# Antibody Fv variants against bacterial aspartate 1-decarboxylase

Target, aspartate 1-decarboxylase: MERIMCKSKLHRATVTQAELYYEGSVTIDADLMDAADIIPYEKIQVVNINNGSRFESYAIQGKRRSGTICINGAAARNAAVGDHIIIITYANYTEEELKTFKPTIILMDKDNKIKDIKHTNEILEV

Starting Fv, numbered sequentially along each chain: VH: QVQLQQSGPRLVRPSQTLSLTCAISGDSVSNTTAAWSWIRQSPSRGLEWLGRTLFYRRWKDDYAVSVKSRITVNPDTSRNQFTLQLNSVTPEDTALYYCAREHFDIDKMEFYFHYWGQGTLVTVSS VL: QSALTQPASVSGSPGQSITISCTGTSSDGRYWDGVSWYQQHPDKAPKVLLYEVSKRASGVSSRFSGSKSGNTASLTISGLQAEDQADYHCSSDTAEDPEVFGGGTKLTVL

Co-folded model of the target and the binder:
Amino acid sequence: MERIMCKSKLHRATVTQAELYYEGSVTIDADLMDAADIIPYEKIQVVNINNGSRFESYAIQGKRRSGTICINGAAARNAAVGDHIIIITYANYTEEELKTFKPTIILMDKDNKIKDIKHTNEILEV
Amino acid sequence: QVQLQQSGPRLVRPSQTLSLTCAISGDSVSNTTAAWSWIRQSPSRGLEWLGRTLFYRRWKDDYAVSVKSRITVNPDTSRNQFTLQLNSVTPEDTALYYCAREHFDIDKMEFYFHYWGQGTLVTVSS
Amino acid sequence: QSALTQPASVSGSPGQSITISCTGTSSDGRYWDGVSWYQQHPDKAPKVLLYEVSKRASGVSSRFSGSKSGNTASLTISGLQAEDQADYHCSSDTAEDPEVFGGGTKLTVL
């Protein structure tokens, strides 16, 4: 049996660009993708803290060290530059894999730099 | 002590492939806080970063735009080394070539070229 | 033409302070100010002095300091000494490339 688990989160990222007329996707700084174990075209969920909207998309690799979080396509109507979002990935885990499972949670500062990395099931305060 | 020992030919004919090797002692090519870069230096262009390979969850490569179509940087974990291959060389590729261990800590967002090889002067001519 | 512009040369006398500039052309979203500085003596590989604008690498004298204002990073060498005569290179990412070096600055100690 496989369970769908929260694999990783980019917690409280700041939207840096919104591009309505591009193909639907979210462009993410490649360093952030690496830290959160996200590969290009991986499915992601976005939760907008500022307005409560939720949508699904896929990751596109942005330039390393840029801090880029760009919402592309029609989803750009659900986000403004400066909004705080949570980017969440899920994956299927076997019972064997779950024996060592911990989510990866990336805590971000205002410039989309990594503030801390947590590998824990504990409830985190925001 | 980390040491980088370069080897390879010093003369390459135009249109051929330039191949250089950098042997690593005192560290592992799969060290997750390191990237393994090639940098060249010429009087006309100064220092020029060419590309790198790094391991962070999986192998990744980054290449300079100017050489992206011709370059490959490969790790060799069994011999603890990495190589440069630059295809279709011209006399403009004549330069002093360095390998370098880049401190490349994605978790801490720290990046700089810490250890350098001694350099290999490569001449491209007929 | 490097995206990072440095003066070709700078000079100073022993005991003086000098500053070498490194100017980028980034017009957007440079959230990560990862400018590094390297010293290169003749016939030797570069040696890192500073990273992340102002952090000194291990073993580097406090006479070397760094700062940034807008698109310009600066390396300052105080108490100039004869052995400071070398080439100095800045490095950073740019909009197009993950790593770019400036054109280099030759420091002459008079």

All structures are predicted, and each mutation's effect comes from comparing computed interfaces rather than from measurement.

## The target helix around Asp31 and Asp34

VH Lys60→Arg + VH Phe111→Leu gives a predicted loss against the starting design, which remains the running best. In that design, VH Lys60 forms a salt bridge with target Asp34, and VH Phe111 lies against target Arg65. The mutant cannot be placed reliably on the target, so its contacts offer no explanation, and neither mutation can be singled out.

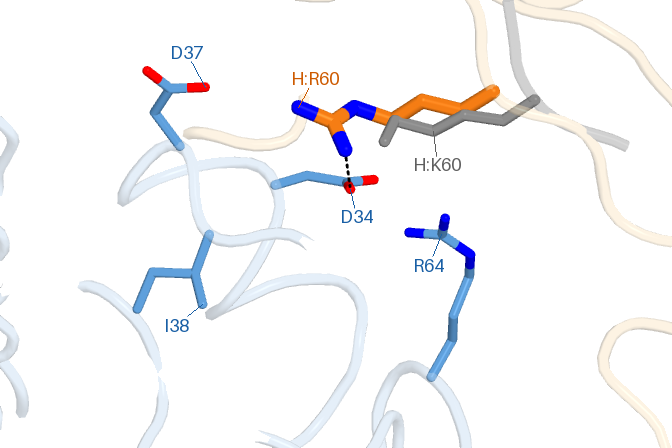
VH Lys60→Arg, with the old side chain in gray, the new one in orange and target Asp34, Asp37, Ile38 and Arg64 in blue. Each close-up shows one of several predicted models, with close polar atoms joined by dashes; the discussion ignores those that don't recur across predictions.

VH Phe104→Tyr + VL Ala95→Glu gives a predicted gain, and both mutations enter the running best. VH Phe104 only grazes target Asp31, Arg64 and Arg65, whereas tyrosine, with its added hydroxyl, hydrogen-bonds to Asp31. VL residue 95 has only marginal contact with target Lys63 before and after. The new hydrogen bond is the likelier cause, although the pair does not isolate it.

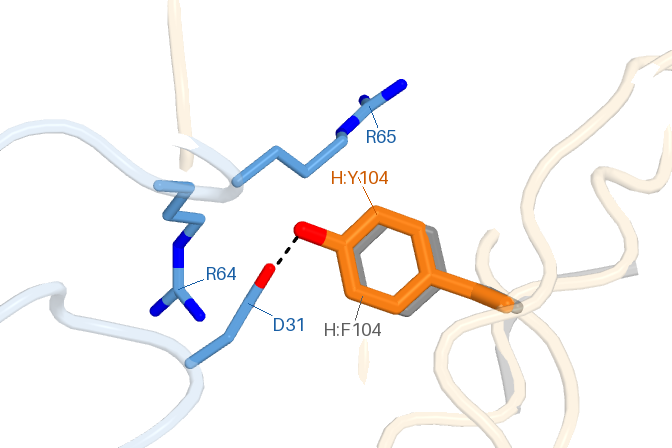
VH Phe104→Tyr beside target Asp31, Arg64 and Arg65.

VH Lys60→Tyr produces a large predicted loss and is set aside. Tyrosine is bulky and neutral and cannot reproduce the lysine's salt bridge to target Asp34, which suggests that a positive charge matters here. The mutant's placement is too uncertain to show what the ring does instead.

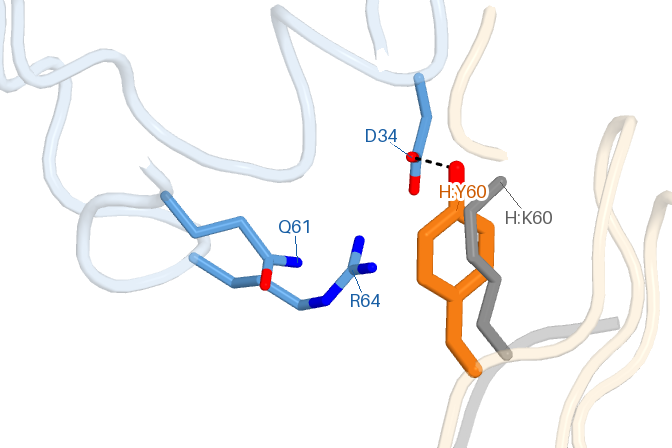
VH Lys60→Tyr beside target Asp34, Gln61 and Arg64.

## Target Arg65 and the Lys113–Ile117 segment

With VH Asp107→Met + VL Gly34→Tyr, the predicted gain is large, and this mutant becomes the running best. VH Asp107 rests on target Ile117, while methionine reaches both Ile114 and Ile117, replacing a charge with a flexible nonpolar chain on a hydrophobic surface. VL Gly34 has no consistent target contact, but tyrosine lies against target Arg65. Nearby, VH Ile106 trades target Asp34 for Ile114, and VL Arg30 gains a hydrogen bond to target Thr68. Better packing at either mutated site could account for the result.

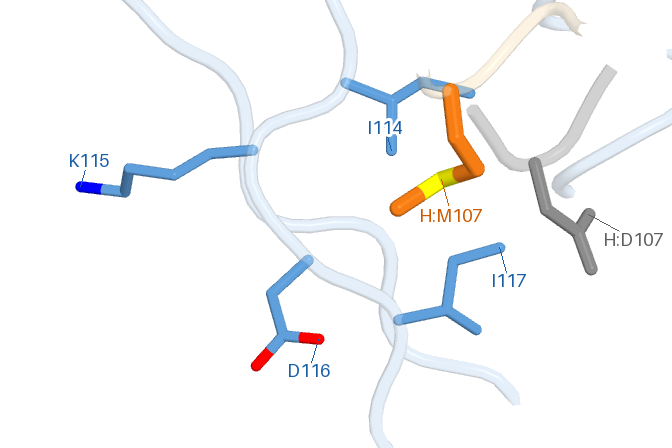
VH Asp107→Met beside target Ile114, Lys115, Asp116 and Ile117.

VH Arg58→Asp + VL Tyr34→Asp leads to a large predicted loss, leaving the running best unchanged. VH Arg58 pairs with target Asp37 and touches Ile39. Aspartate keeps neither contact and carries the same charge as Asp37. VL Asp34 does form a salt bridge with target Arg65 in place of the ring's packing, but contacts with target Ile114, Lys113 and Thr68 are lost elsewhere. The new charge pair apparently cannot make up for these changes.

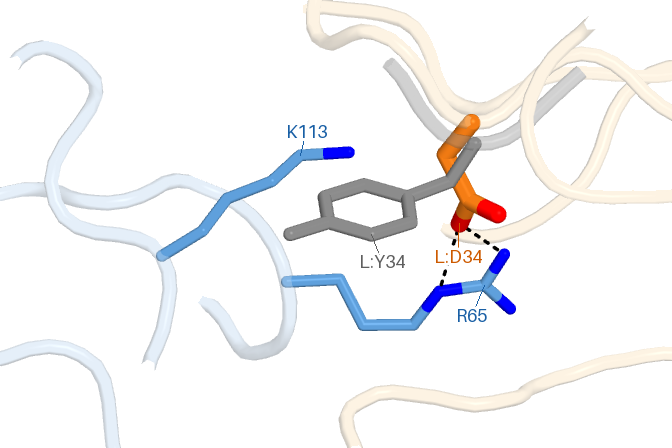
VL Tyr34→Asp near target Arg65 and Lys113, with the old binder laid onto the new pose.

For VL Tyr34→Glu + VL Glu95→Tyr, the outcome is again a large predicted loss, and neither is kept. VL Glu34 gives up the packing against target Arg65 and merely brushes Lys113, while VL residue 95 stays at the fringe of target Lys63. VL Glu52 gains a salt bridge to target Lys113, but VH Ile106 leaves target Ile114 and VL Arg30 loses its bond to target Thr68. Both acidic replacements point toward a preference for a ring at VL 34, though each has a second mutation alongside it.

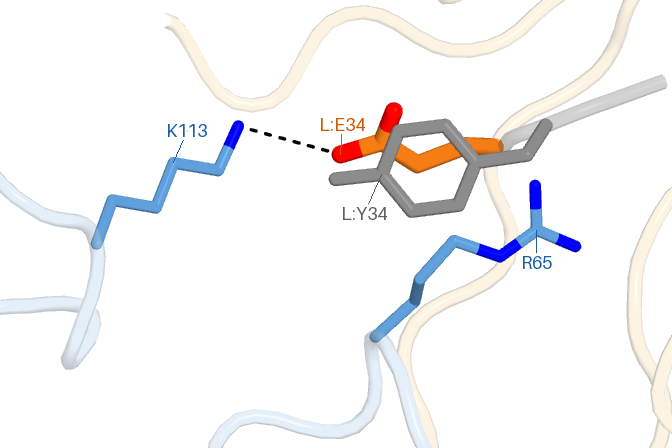
VL Tyr34→Glu near target Arg65 and Lys113.

## CDR-H2 at the end of the target helix

VH Arg57→Asn yields a predicted gain and is carried forward. Both residues hydrogen-bond to the backbone of target Asp34 and Ala35 and lie against Asp37, so the contacts do not explain the difference. One possibility is that the short amide makes the same bonds with less side-chain flexibility to restrain.

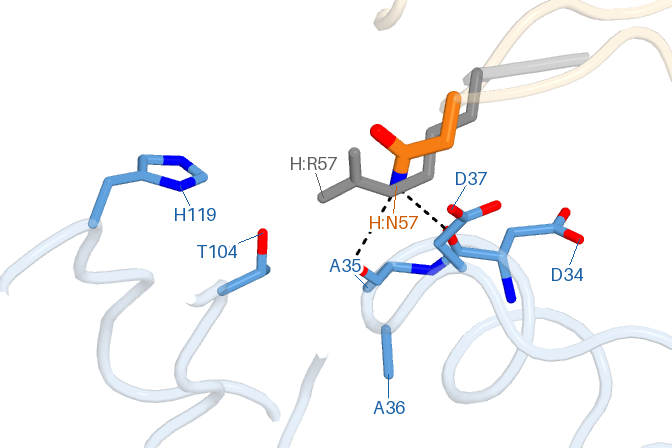
VH Arg57→Asn beside target Asp34, Ala35, Ala36 and Asp37.

VH Asn57→Lys + VL Pro98→Asp yields a predicted loss and is dropped. VH Lys57 still touches target Asp37 but no longer bonds to the backbone of Asp34 and Ala35. VL Asp98 turns the proline's slight contact with target Lys63 into a salt bridge. The missing backbone bonds, which arginine and asparagine both provide, may outweigh that addition, and removing proline may also loosen CDR-L3.

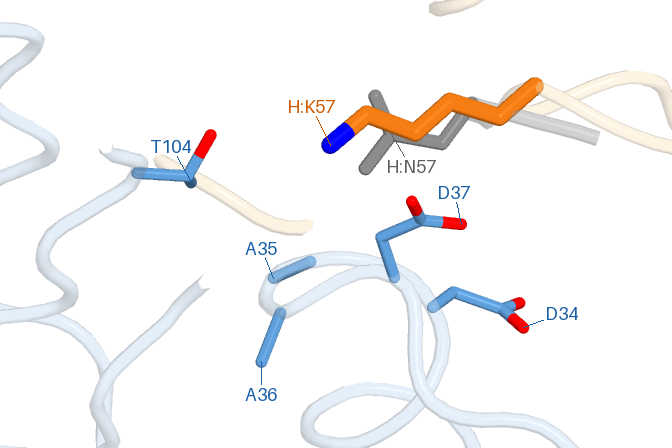
VH Asn57→Lys beside target Asp34, Ala35, Ala36 and Asp37.

VH Tyr56→Leu + VL Tyr34→Phe leaves the prediction essentially unchanged, and the running best keeps both tyrosines. Leucine covers target Asp34 and Ala35 as VH Tyr56 does, and phenylalanine preserves the packing against target Arg65. Neither hydroxyl appears to be needed.

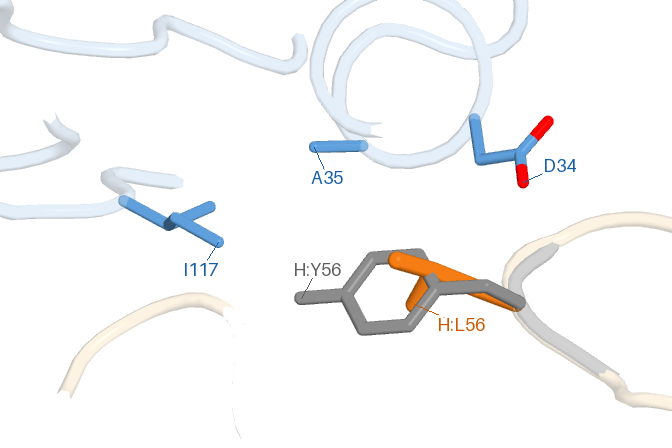
VH Tyr56→Leu beside target Asp34, Ala35 and Ile117.

## CDR-H3 and its neighbours

VH Ile106→Pro causes a large predicted loss, so isoleucine stays. It spans target Asp31 and Ile114, whereas proline touches only Asp31. The lost hydrophobic contact is a plausible cause, and proline's restricted backbone may also suit the loop poorly.

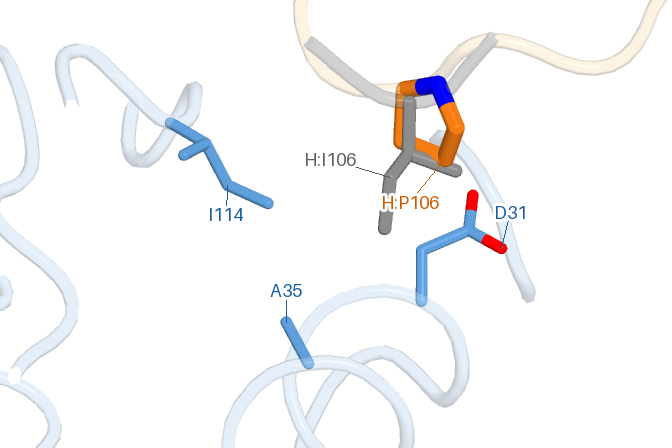
VH Ile106→Pro beside target Asp31, Ala35 and Ile114.

Under VH Lys60→Arg + VH Phe111→Ile, the predicted loss is large and the running best stands. Arginine retains the salt bridge to target Asp34, and isoleucine still touches target Arg65. The differences lie nearby: VH Glu102 loses its salt bridge to target Arg65 and VH Met109 leaves target Lys113, although VL Pro98 gains a backbone hydrogen bond to Arg65. The phenyl ring may help organize this site, but both of its replacements come with VH Arg60, so the effects cannot be separated.

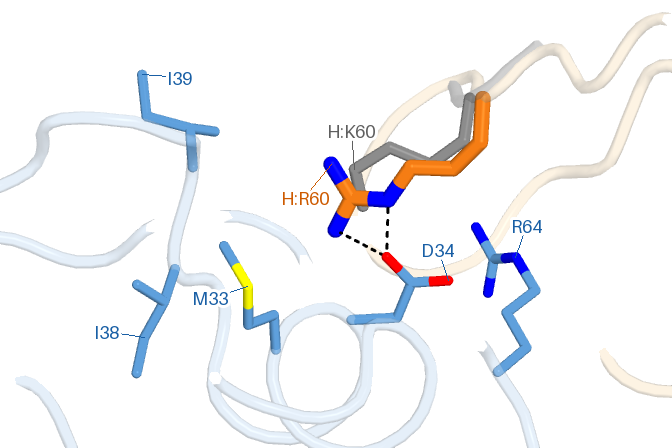
VH Lys60→Arg near target Met33, Asp34, Ile38, Ile39 and Arg64.

VH Met107→Phe + VL Glu99→Ala results in a predicted loss and is not retained. Methionine lies along target Ile114, Asp116 and Ile117, while the stiffer phenylalanine exchanges Ile117 for Lys115. Alanine removes the salt bridge between VL Glu99 and target Arg65. Hydrogen bonds from VH Asn57 to target Ala35 and from VL Asp97 to target Lys63 also disappear. Poorer hydrophobic fit, weaker charge pairing or both could be responsible.

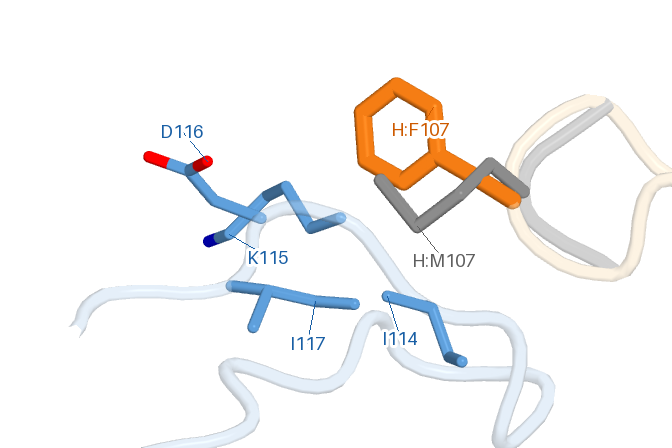
VH Met107→Phe beside target Ile114, Lys115, Asp116 and Ile117.

## VH contacts with target Arg64 and the acidic patch

VH Arg52→Lys registers a predicted loss, and arginine is kept. VH Arg52 sits close to the like charges of target Arg64 and Arg65, and lysine is close only to Arg65. That might seem a relief, but VH Asp62 loses its salt bridge to target Arg64, and VL Asp97 its backbone hydrogen bond to target Lys63. The binder's arginine may support the surrounding polar network despite the nearby positive charge.

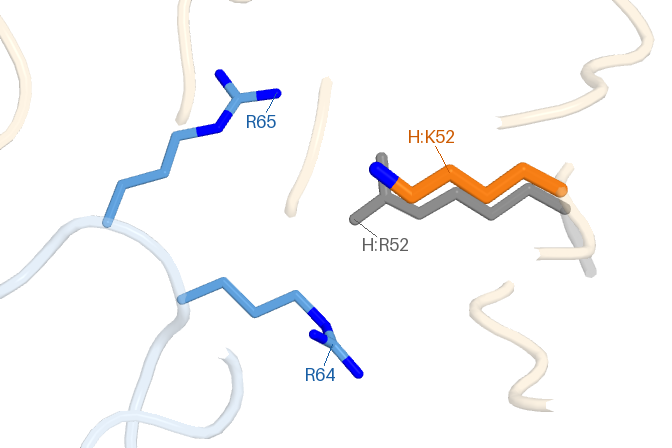
VH Arg52→Lys beside target Arg64 and Arg65.

VH Tyr56→Arg makes no appreciable predicted difference and is not adopted. Arginine keeps the contact with target Asp34 but not Ala35, while VL Arg30 picks up target Ser66. Together with the leucine variant, this suggests that VH 56 accepts quite different side chains.

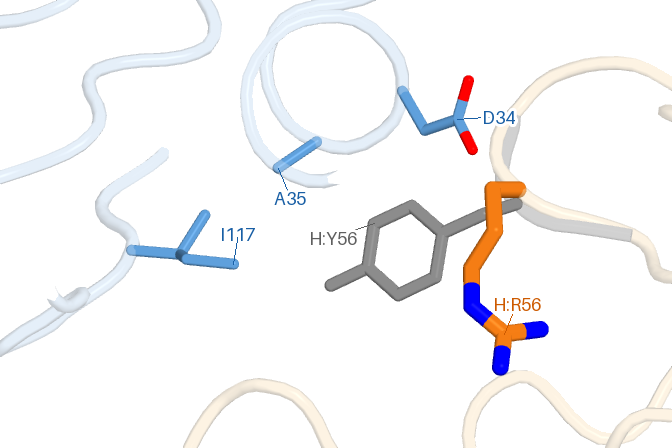
VH Tyr56→Arg beside target Asp34, Ala35 and Ile117.

From VH Arg58→Lys + VL Glu95→Ser comes a large predicted loss, and the pair is discarded. Lysine preserves the salt bridge to target Asp37 and adds contact with Ile39, and serine, like glutamate, hardly reaches target Lys63. These contacts do not account for the loss. Arginine's broad guanidinium group may pair better with the carboxylate, but a contribution from VL 95 cannot be excluded.

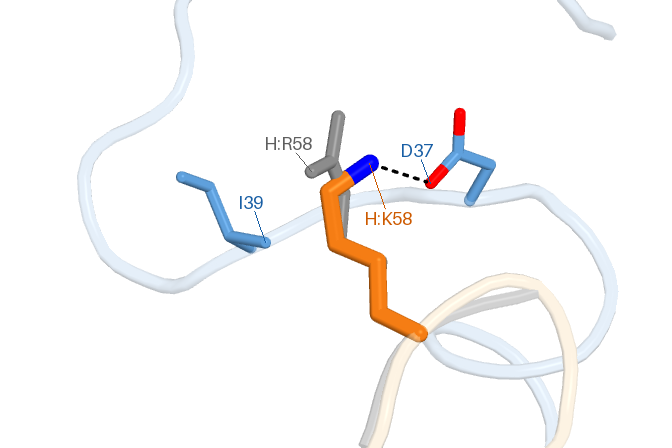
VH Arg58→Lys beside target Asp37 and Ile39.

VH Asn57→His + VH Arg58→Ile also brings a large predicted loss, and the running best holds. Histidine keeps the bond to the backbone of target Asp34 but exchanges the one to Ala35 for a hydrogen bond to Asp37. Isoleucine meets target Ile39 and cannot form the salt bridge to Asp37. Farther away, VH Ile106 and Met107 both lose target Ile114, suggesting that changes in CDR-H2 can unseat CDR-H3.

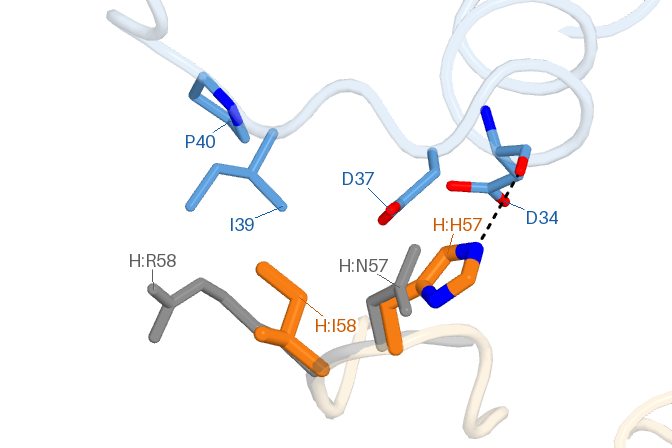
VH Asn57→His + VH Arg58→Ile near target Asp34, Asp37, Ile39 and Pro40, with the old binder laid onto the new pose.

VH Tyr56→Phe + VH Tyr104→Lys shows a large predicted loss and is not carried forward. Phenylalanine retains target Asp34 and Ala35 and adds Ile117. VH Lys104 replaces the tyrosine's hydrogen bond and packing at target Asp31 with a salt bridge, but also brings positive charge close to target Arg64. Given the tolerance seen at VH 56, this repulsion and the missing ring at VH 104 are the more probable causes.

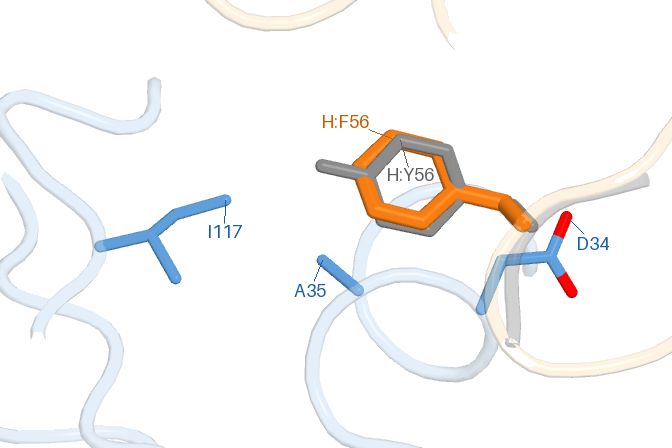
VH Tyr56→Phe beside target Asp34, Ala35 and Ile117.

## The whole interface

The overall best design carries VH Arg57→Asn + VH Phe104→Tyr + VH Asp107→Met + VL Gly34→Tyr + VL Ala95→Glu. It shows a large predicted gain over the start, and its interface is modelled with confidence.

Final Fv: VH: QVQLQQSGPRLVRPSQTLSLTCAISGDSVSNTTAAWSWIRQSPSRGLEWLGRTLFYNRWKDDYAVSVKSRITVNPDTSRNQFTLQLNSVTPEDTALYYCAREHYDIMKMEFYFHYWGQGTLVTVSS VL: QSALTQPASVSGSPGQSITISCTGTSSDGRYWDYVSWYQQHPDKAPKVLLYEVSKRASGVSSRFSGSKSGNTASLTISGLQAEDQADYHCSSDTEEDPEVFGGGTKLTVL

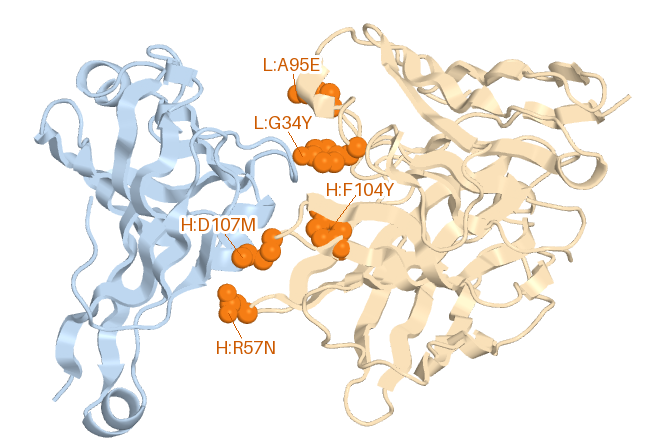
The final complex, with the target in pale blue, the binder in pale orange and the side chains that differ from the start as orange spheres.

Along the target's acidic patch, the predictions favor VH Lys60 opposite Asp34, VH Arg58 opposite Asp37, and a neutral aromatic hydrogen-bond donor, VH Tyr104, opposite Asp31. A short amide at VH 57 suits the target backbone at Asp34 and Ala35. Around target Arg65, they favor acids at VH 102, VL 93 and VL 99 together with aromatic rings at VH 111 and VL 34. Target Ile114 and Ile117 are best matched by the nonpolar VH Ile106 and Met107, while VH 56 tolerates variety.

The single mutants argue against tyrosine at VH 60, proline at VH 106 and lysine at VH 52. With less certainty, the paired mutants argue against acids at VL 34, lysine at VH 57 or VH 104, and replacing VH Arg58, VH Phe111 or VL Glu99. Across these mutants, the predictions favor keeping established packing and backbone hydrogen bonds over trading them for a new salt bridge.